Scientist: The target is the phosphopantetheine attachment protein from Paenibacillus elgii: MLEERKDIRDSVLQILKEIISVDDAINRDDFLGEHGLDSIKAVSLIVSLEEHFDITFDDGELLFENFSSINNIQEMINKKFEDKSF

The starting nanobody, numbered sequentially along its chain, is: QVQLQESGGGLVQAGGSLRLSCAASGRLASNFIMGWFRQAPGKEREFVAAVIMADGSTYYADSVKGRFTISRDNAKNTVFLQMNSLKPEDTAVYYCAGWSFELIGGEPWIRLYWGKGTQVTVSS

This is the structural model for those sequences.
């Protein structure tokens, strides 16, 4: 579980680097809107996360705040994986 | 609810051109954005281009800049993707996407809609 969560975080950061201007120094709680995550890039981020992790976010999960920091994104993905494991 | 309908896909030789269309039906938010994603065989779906319907501002992925042009007919809620100088690497299913942000209780929620996709095949 811890190794899987580290791998998730590393993957989220790599996806973010392709979409906005961030590097390895970004804090996990930093607001990504101040790093260039806008309404266009938010959808690109959602799509990249769904494709990479083979998950689908429900309409009830598409609150912008859920995608506004690395920690919030990781929590969303962890929750989706826990739901898959029933 | 919003429905999106793509058209214009097909087979074309490398160096050729295609024009995709996507029409939105239903009530669109004033801040509605329309655009295109694509998914090549064995690859993840990736952003191609988008336009803000109200003001016509456009956005492109680096891989298509200078070759693809997105445009809109705001009166018909329709976007077009003009694809020039096509390469075999452009072969993919192209999906129309539309989205907006909706404030519910002061919180911004993303409303995202997808078309069924249209195949573009670029032969060498």
């Amino acid at each position: 579980m811890l190794e899987e969560r580290k791998d998730i975080r590393d993957s989220v950061l790599q996806i973010l680097k392709e979409i906005i201007s961030v590097d390895d120094a970004i804090n996990r709680d930093d607001f990504l809107g101040e790093h260039g995550l806008d309404s266009i890039k938010a959808v690109s981020l959602i799509v990249s996360l769904e494709e990479h992790f083979d998950i689908t976010f429900d309409d009830g999960e598409l609150l912008f705040e859920n995608f506004s920091s690395i920690n919030n994104i990781q929590e969303m993905i962890n929750k989706k994986f826990e739901d898959k494991s029933f | 609810q919003v429905q999106l309908q793509e058209s214009g896909g097909g087979l074309v030789q490398a160096g050729g051109s295609l024009r995709l269309s996507c029409a939105a039906s239903g009530r669109l938010a004033s801040n509605f954005i329309m655009g295109w994603f694509r998914q090549a065989p064995g690859k993840e779906r990736e952003f191609v281009a988008a336009v803000i319907m109200a003001d016509g501002s456009t956005y492109y992925a680096d891989s298509v800049k200078g070759r693809f042009t997105i445009s809109r007919d705001n009166a018909k809620n329709t976007v077009f993707l003009q694809m020039n100088s096509l390469k075999p690497e452009d072969t993919a299913v192209y999906y129309c996407a539309g989205w907006s942000f909706e404030l519910i209780g002061g919180e911004p929620w993303i409303r995202l809609y997808w078309g069924k996709g249209t195949q573009v095949t670029v032969s060498s």

Colleague: All structures and binding changes here are computed from modelled interfaces rather than measured.

Scientist: The first round changes the binder's CDR3, E to M at position 107. What happens?

Colleague: Predicted binding is about the same, so the edit is not kept. M107 touches the target's L63 just as E107 does. It also removes a negative charge near the target's E65, but that repulsion seems to cost little.

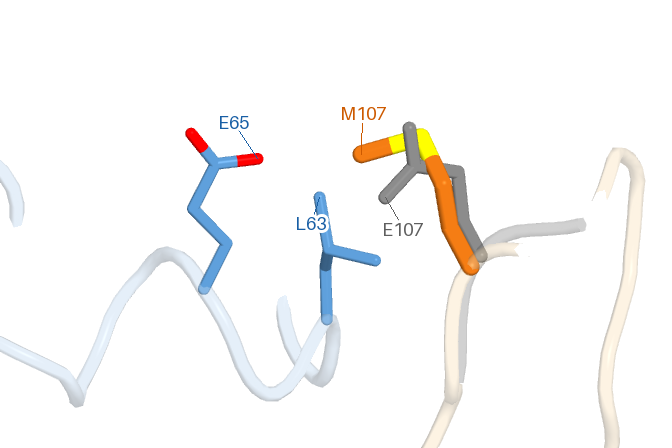
E to M at binder position 107, with the old side chain gray, the new one orange, and target residues L63 and E65 blue. These views use one predicted model apiece and draw its polar contacts as dashes; some don't hold up in repeat predictions, and the text doesn't count them.

Scientist: What about Y to F at position 59, in CDR2, with E to Q at position 107?

Colleague: The pair is computed to be neutral, and the starting design stays. F59 keeps the contact with the target's I40, and Q107 the one with its L63. The tyrosine's hydroxyl appears dispensable.

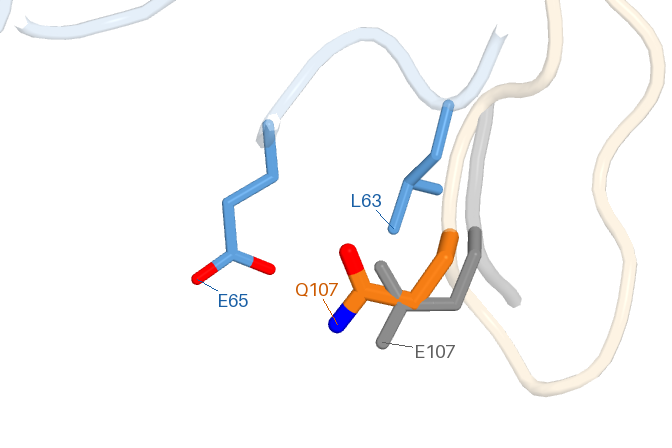
E to Q at position 107, beside target residues L63 and E65.

Scientist: Next come F to L at position 101 and I to V at position 110, both in CDR3.

Colleague: Predicted binding is far weaker. L101 still meets the target's S39 but no longer reaches its F64. V110 keeps the backbone hydrogen bond to target L62 and adds contact with target I46, while the binder's F47 loses target I40. Both side chains shrink, and either could be responsible.

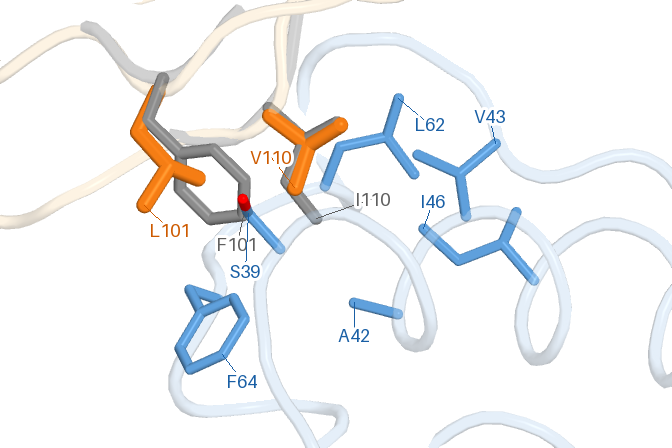
F to L at position 101 and I to V at position 110, with target residues including S39, I46, L62 and F64.

Scientist: And F to S at position 101 with I to Q at position 110?

Colleague: That is computed to be strongly unfavorable. The model cannot place this binder reliably, so there are no new contacts to interpret. Replacing two hydrophobic side chains with polar ones plausibly suits the greasy patch around the target's L62 and F64 poorly.

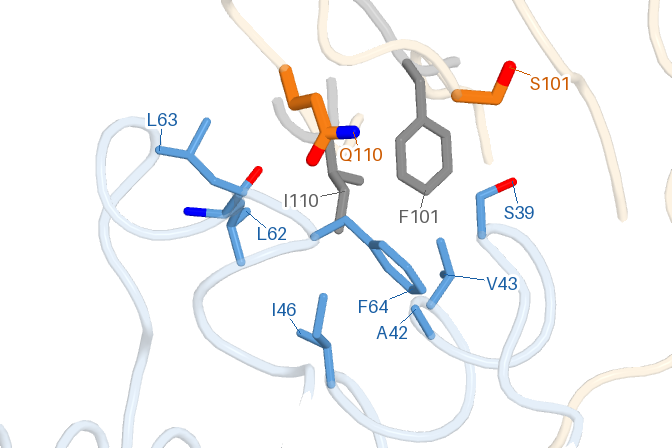
F to S at position 101 and I to Q at position 110, with target residues including S39, L62 and F64.

Scientist: How does I to F at position 33, in CDR1, fare with Y to L at position 59?

Colleague: Predicted binding is weaker. Both positions still touch the target's I40, but the binder's W99 loses its hydrogen bond to the backbone of target S39. Reshaping the side chains around I40 may disturb that neighboring bond.

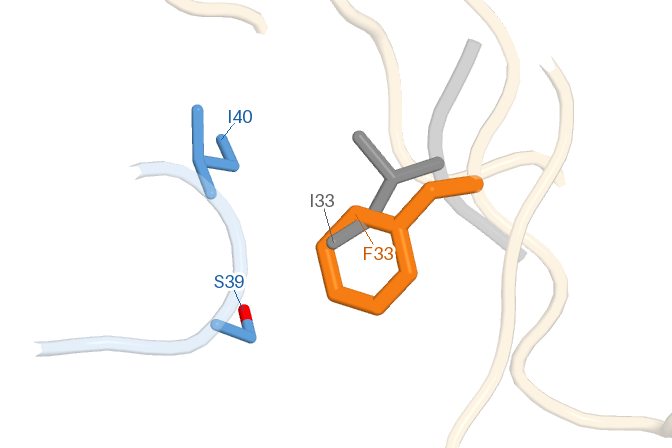
I to F at position 33, near target residues S39 and I40.

Scientist: The next round pairs A to V at position 50, in CDR2, with I to L at position 110.

Colleague: Together they are computed to be unfavorable. V50 rests against the target's I40, which A50 only grazes, and L110 adds contact with target V43 and L62 while keeping its backbone bond. However, the binder's I33 and F47 lose I40, and its W99 loses the bond to target S39. The local gains seem to displace existing contacts.

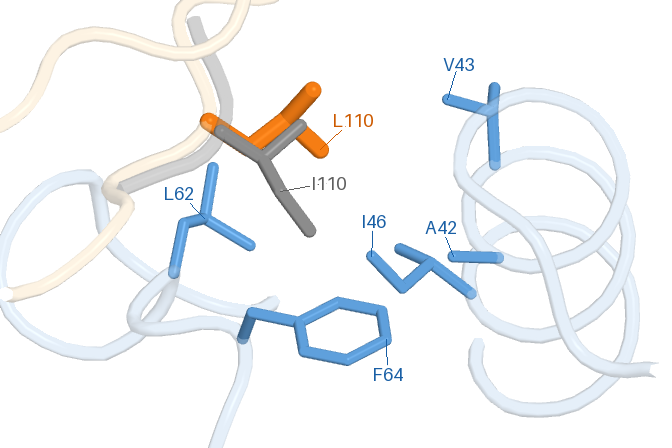
I to L at position 110, among target residues including V43 and L62.

Scientist: What does L to Y at position 112, in CDR3, do?

Colleague: It weakens predicted binding. L112 lies against the target's V43, whereas Y112 reaches the target's I46 and L62 and hydrogen bonds to its E50. The binder's framework residue F37 also loses V43. Covering that valine is apparently worth more than the new contacts.

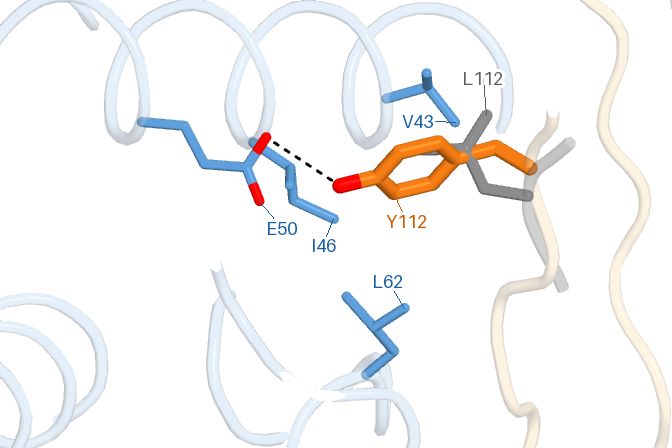
L to Y at position 112, with target residues V43, I46, E50 and L62.

Scientist: Staying in CDR3, what about W to Y at position 99 with F to S at position 101?

Colleague: Predicted binding is much weaker. Y99 touches the target's S39 and V43, but lacks tryptophan's hydrogen bond to the S39 backbone and its contact with target I40. Little S101 makes no lasting contact where F101 meets target S39 and F64. The binder's I110 gains contact with target L62, evidently too little to compensate.

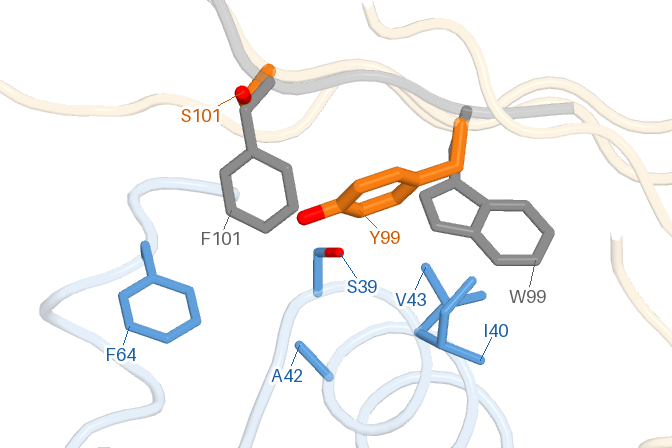
W to Y at position 99 and F to S at position 101, with target residues including S39, I40, V43 and F64.

Scientist: Then S to D at position 30, in CDR1, with E to L at position 107?

Colleague: Predicted binding is essentially unchanged. Neither residue at position 30 engages the target consistently, and L107 touches target L63 as the glutamate does. Position 107 looks tolerant of quite different chemistry.

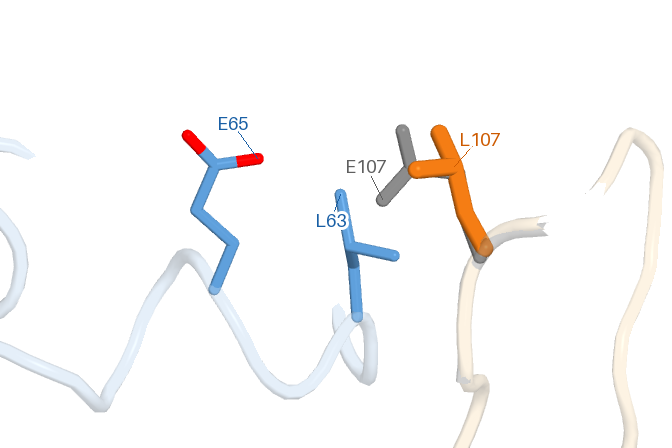
E to L at position 107, beside target residues L63 and E65.

Scientist: How about I to K at position 33 with I to L at position 110?

Colleague: This is computed to be highly unfavorable, so the start remains the best design so far. K33 only brushes the target's S39 and I40, where I33 sits against I40, and the binder's W99 again loses its hydrogen bond. L110 keeps its backbone bond and touches target V43. A charge probably fits poorly beside I40, but both designs containing L110 lose the W99 bond, so lysine cannot take all the blame.

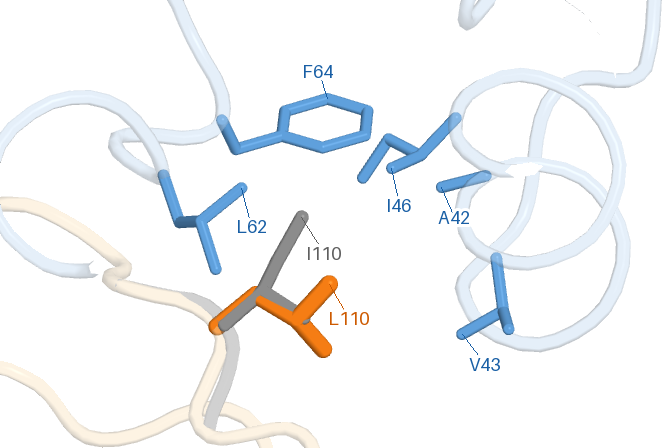
I to L at position 110, with target residues including V43, I46 and L62.

Scientist: What happens with P to L at position 108, in CDR3?

Colleague: Predicted binding is stronger, and this becomes the best design so far. Like proline, L108 touches the target's F64 and shares a backbone hydrogen bond with it. The new contact is nearby, between the binder's I110 and target L62. Releasing proline's constraint on the backbone may let the loop settle more closely.

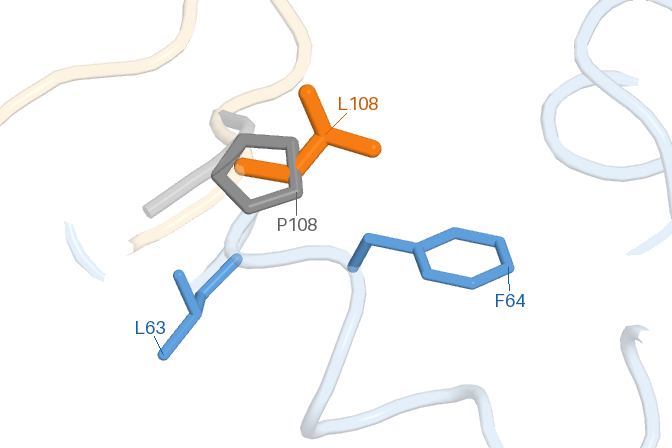
P to L at position 108, beside target residues L63 and F64.

Scientist: On that design, the next edit is F to Y at position 101.

Colleague: It is computed to be favorable and is carried forward with L108. Y101 gives up contact with the target's F64, but stays against target S39 and gains a hydrogen bond to its backbone. Tyrosine keeps the aromatic ring and adds a hydroxyl, which probably supplies a second polar anchor alongside the binder's W99.

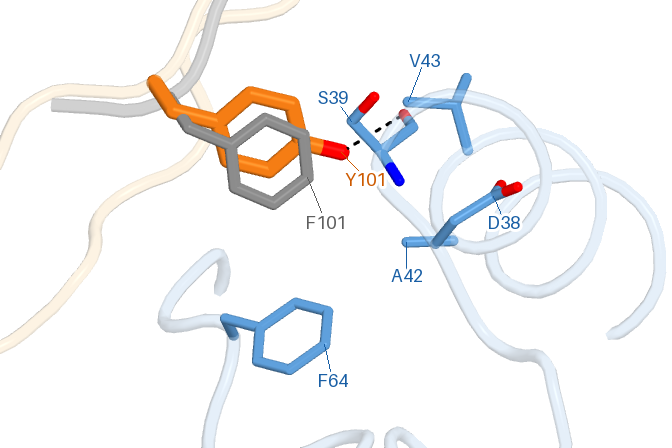
F to Y at position 101, with target residues including D38, S39 and F64.

Scientist: What about L to F at position 108?

Colleague: Predicted binding is weaker than for the best design so far. The backbone bond to the target's F64 survives, but the side chain no longer nestles against it, and the binder's I110 loses its packing against target L62. The binder's E107 also comes near the like-charged target E65. The ring may be too bulky for the loop to sit as before.

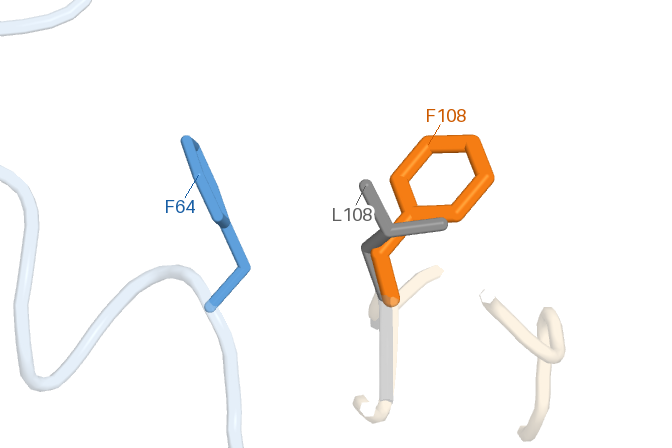
L to F at position 108, with target residue F64.

Scientist: And L to E at position 108?

Colleague: That is computed to be unfavorable too, so leucine stays. The pattern repeats: the backbone bond holds, the same packing against target F64 and L62 goes, and the binder's E107 approaches target E65. A carboxylate is likely a poor partner for the hydrophobic F64.

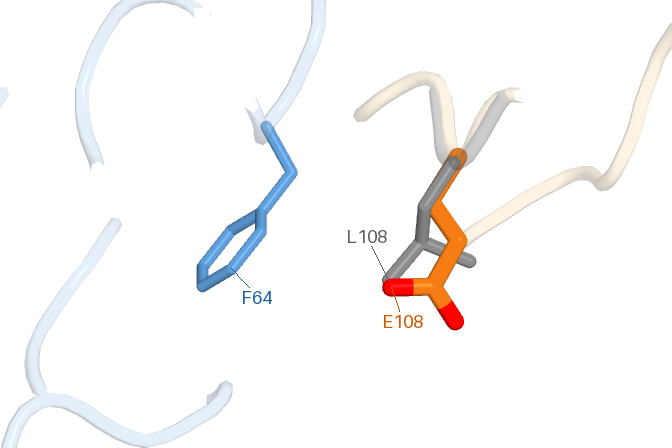
L to E at position 108, with target residue F64.

Scientist: The next round combines Y to D at position 59 with E to I at position 107.

Colleague: Predicted binding is stronger, and both edits join the best design so far. D59 keeps contact with the target's I40 and forms a salt bridge with its K41, despite lying near its negative D38. I107 still touches target L63. The binder's I33, F47 and I52 gain contacts with target S39, S44 and I40 respectively, while its W109 loses target L62. Since earlier changes at 107 look neutral, the salt bridge is a plausible cause, but no round isolates it.

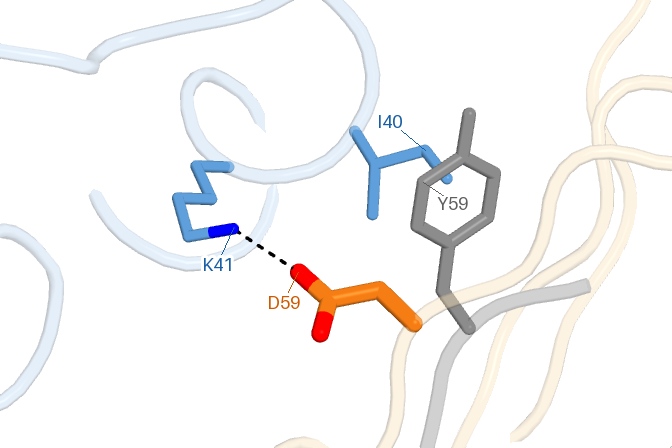
Y to D at position 59, beside target residues I40 and K41.

Scientist: What follows from D to S at position 59 with I to V at position 110?

Colleague: The pair is computed to be unfavorable and is dropped. S59 touches the target's I40 and avoids repulsion from its D38, but loses the salt bridge to its K41. V110 retains the backbone bond and contacts with target L62 and L63, yet falls short of target F64, which I110 reaches. Either loss could matter.

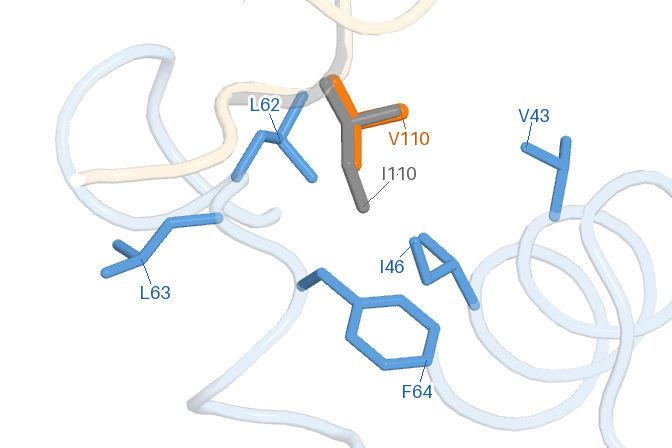
I to V at position 110, with target residues including L62, L63 and F64.

Scientist: And L to V at position 108?

Colleague: Predicted binding holds about level, so L108 stays. Valine preserves both the backbone bond and the side-chain contact with the target's F64, suggesting that a smaller branched hydrophobic residue serves about as well.

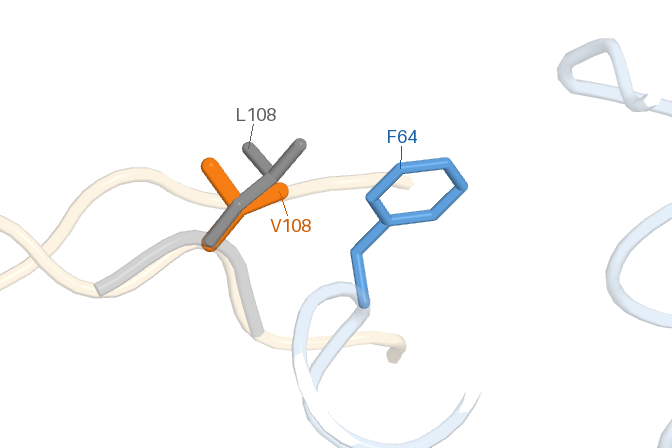
L to V at position 108, with target residue F64.

Scientist: Which design is best overall?

Colleague: It carries Y to D at position 59, F to Y at position 101, E to I at position 107 and P to L at position 108. Its predicted binding is far stronger than the start's, and its interface is modelled with confidence. Its sequence is: QVQLQESGGGLVQAGGSLRLSCAASGRLASNFIMGWFRQAPGKEREFVAAVIMADGSTDYADSVKGRFTISRDNAKNTVFLQMNSLKPEDTAVYYCAGWSYELIGGILWIRLYWGKGTQVTVSS

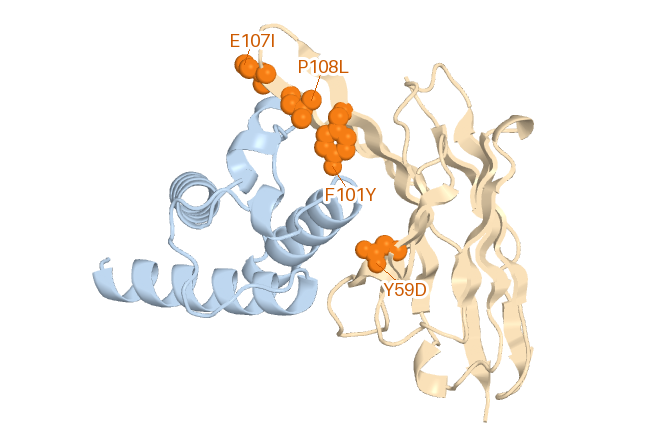
The final complex, with the target pale blue, the binder pale orange, and side chains that differ from the start as orange spheres.

Scientist: So what does this target want from a binder?

Colleague: The predictions favor a hydrophobic cover over the target's helical I40, V43 and V47. The binder's I33, F47, A50, I52 and W99 surround I40, while its F37, L112 and W114 help cover the valines. They also favor polar anchors: tryptophan at 99 and tyrosine at 101 bonding to the target's S39 backbone, and probably aspartate at 59 facing its K41.

Along the target's L62 to F64, they favor backbone hydrogen bonds from binder positions 108 and 110, with leucine or valine at 108. Isoleucine is the safest choice at 110, although its replacements only appear alongside other edits. Position 107 accepts varied side chains.

The predictions argue against phenylalanine or glutamate at 108 and tyrosine at 112. Less certainly, because the edits are paired, they argue against losing the ring at 101 or placing lysine or phenylalanine at 33. Added contacts tend not to pay when they uncover the target's I40 or V43, or break the binder's W99 hydrogen bond.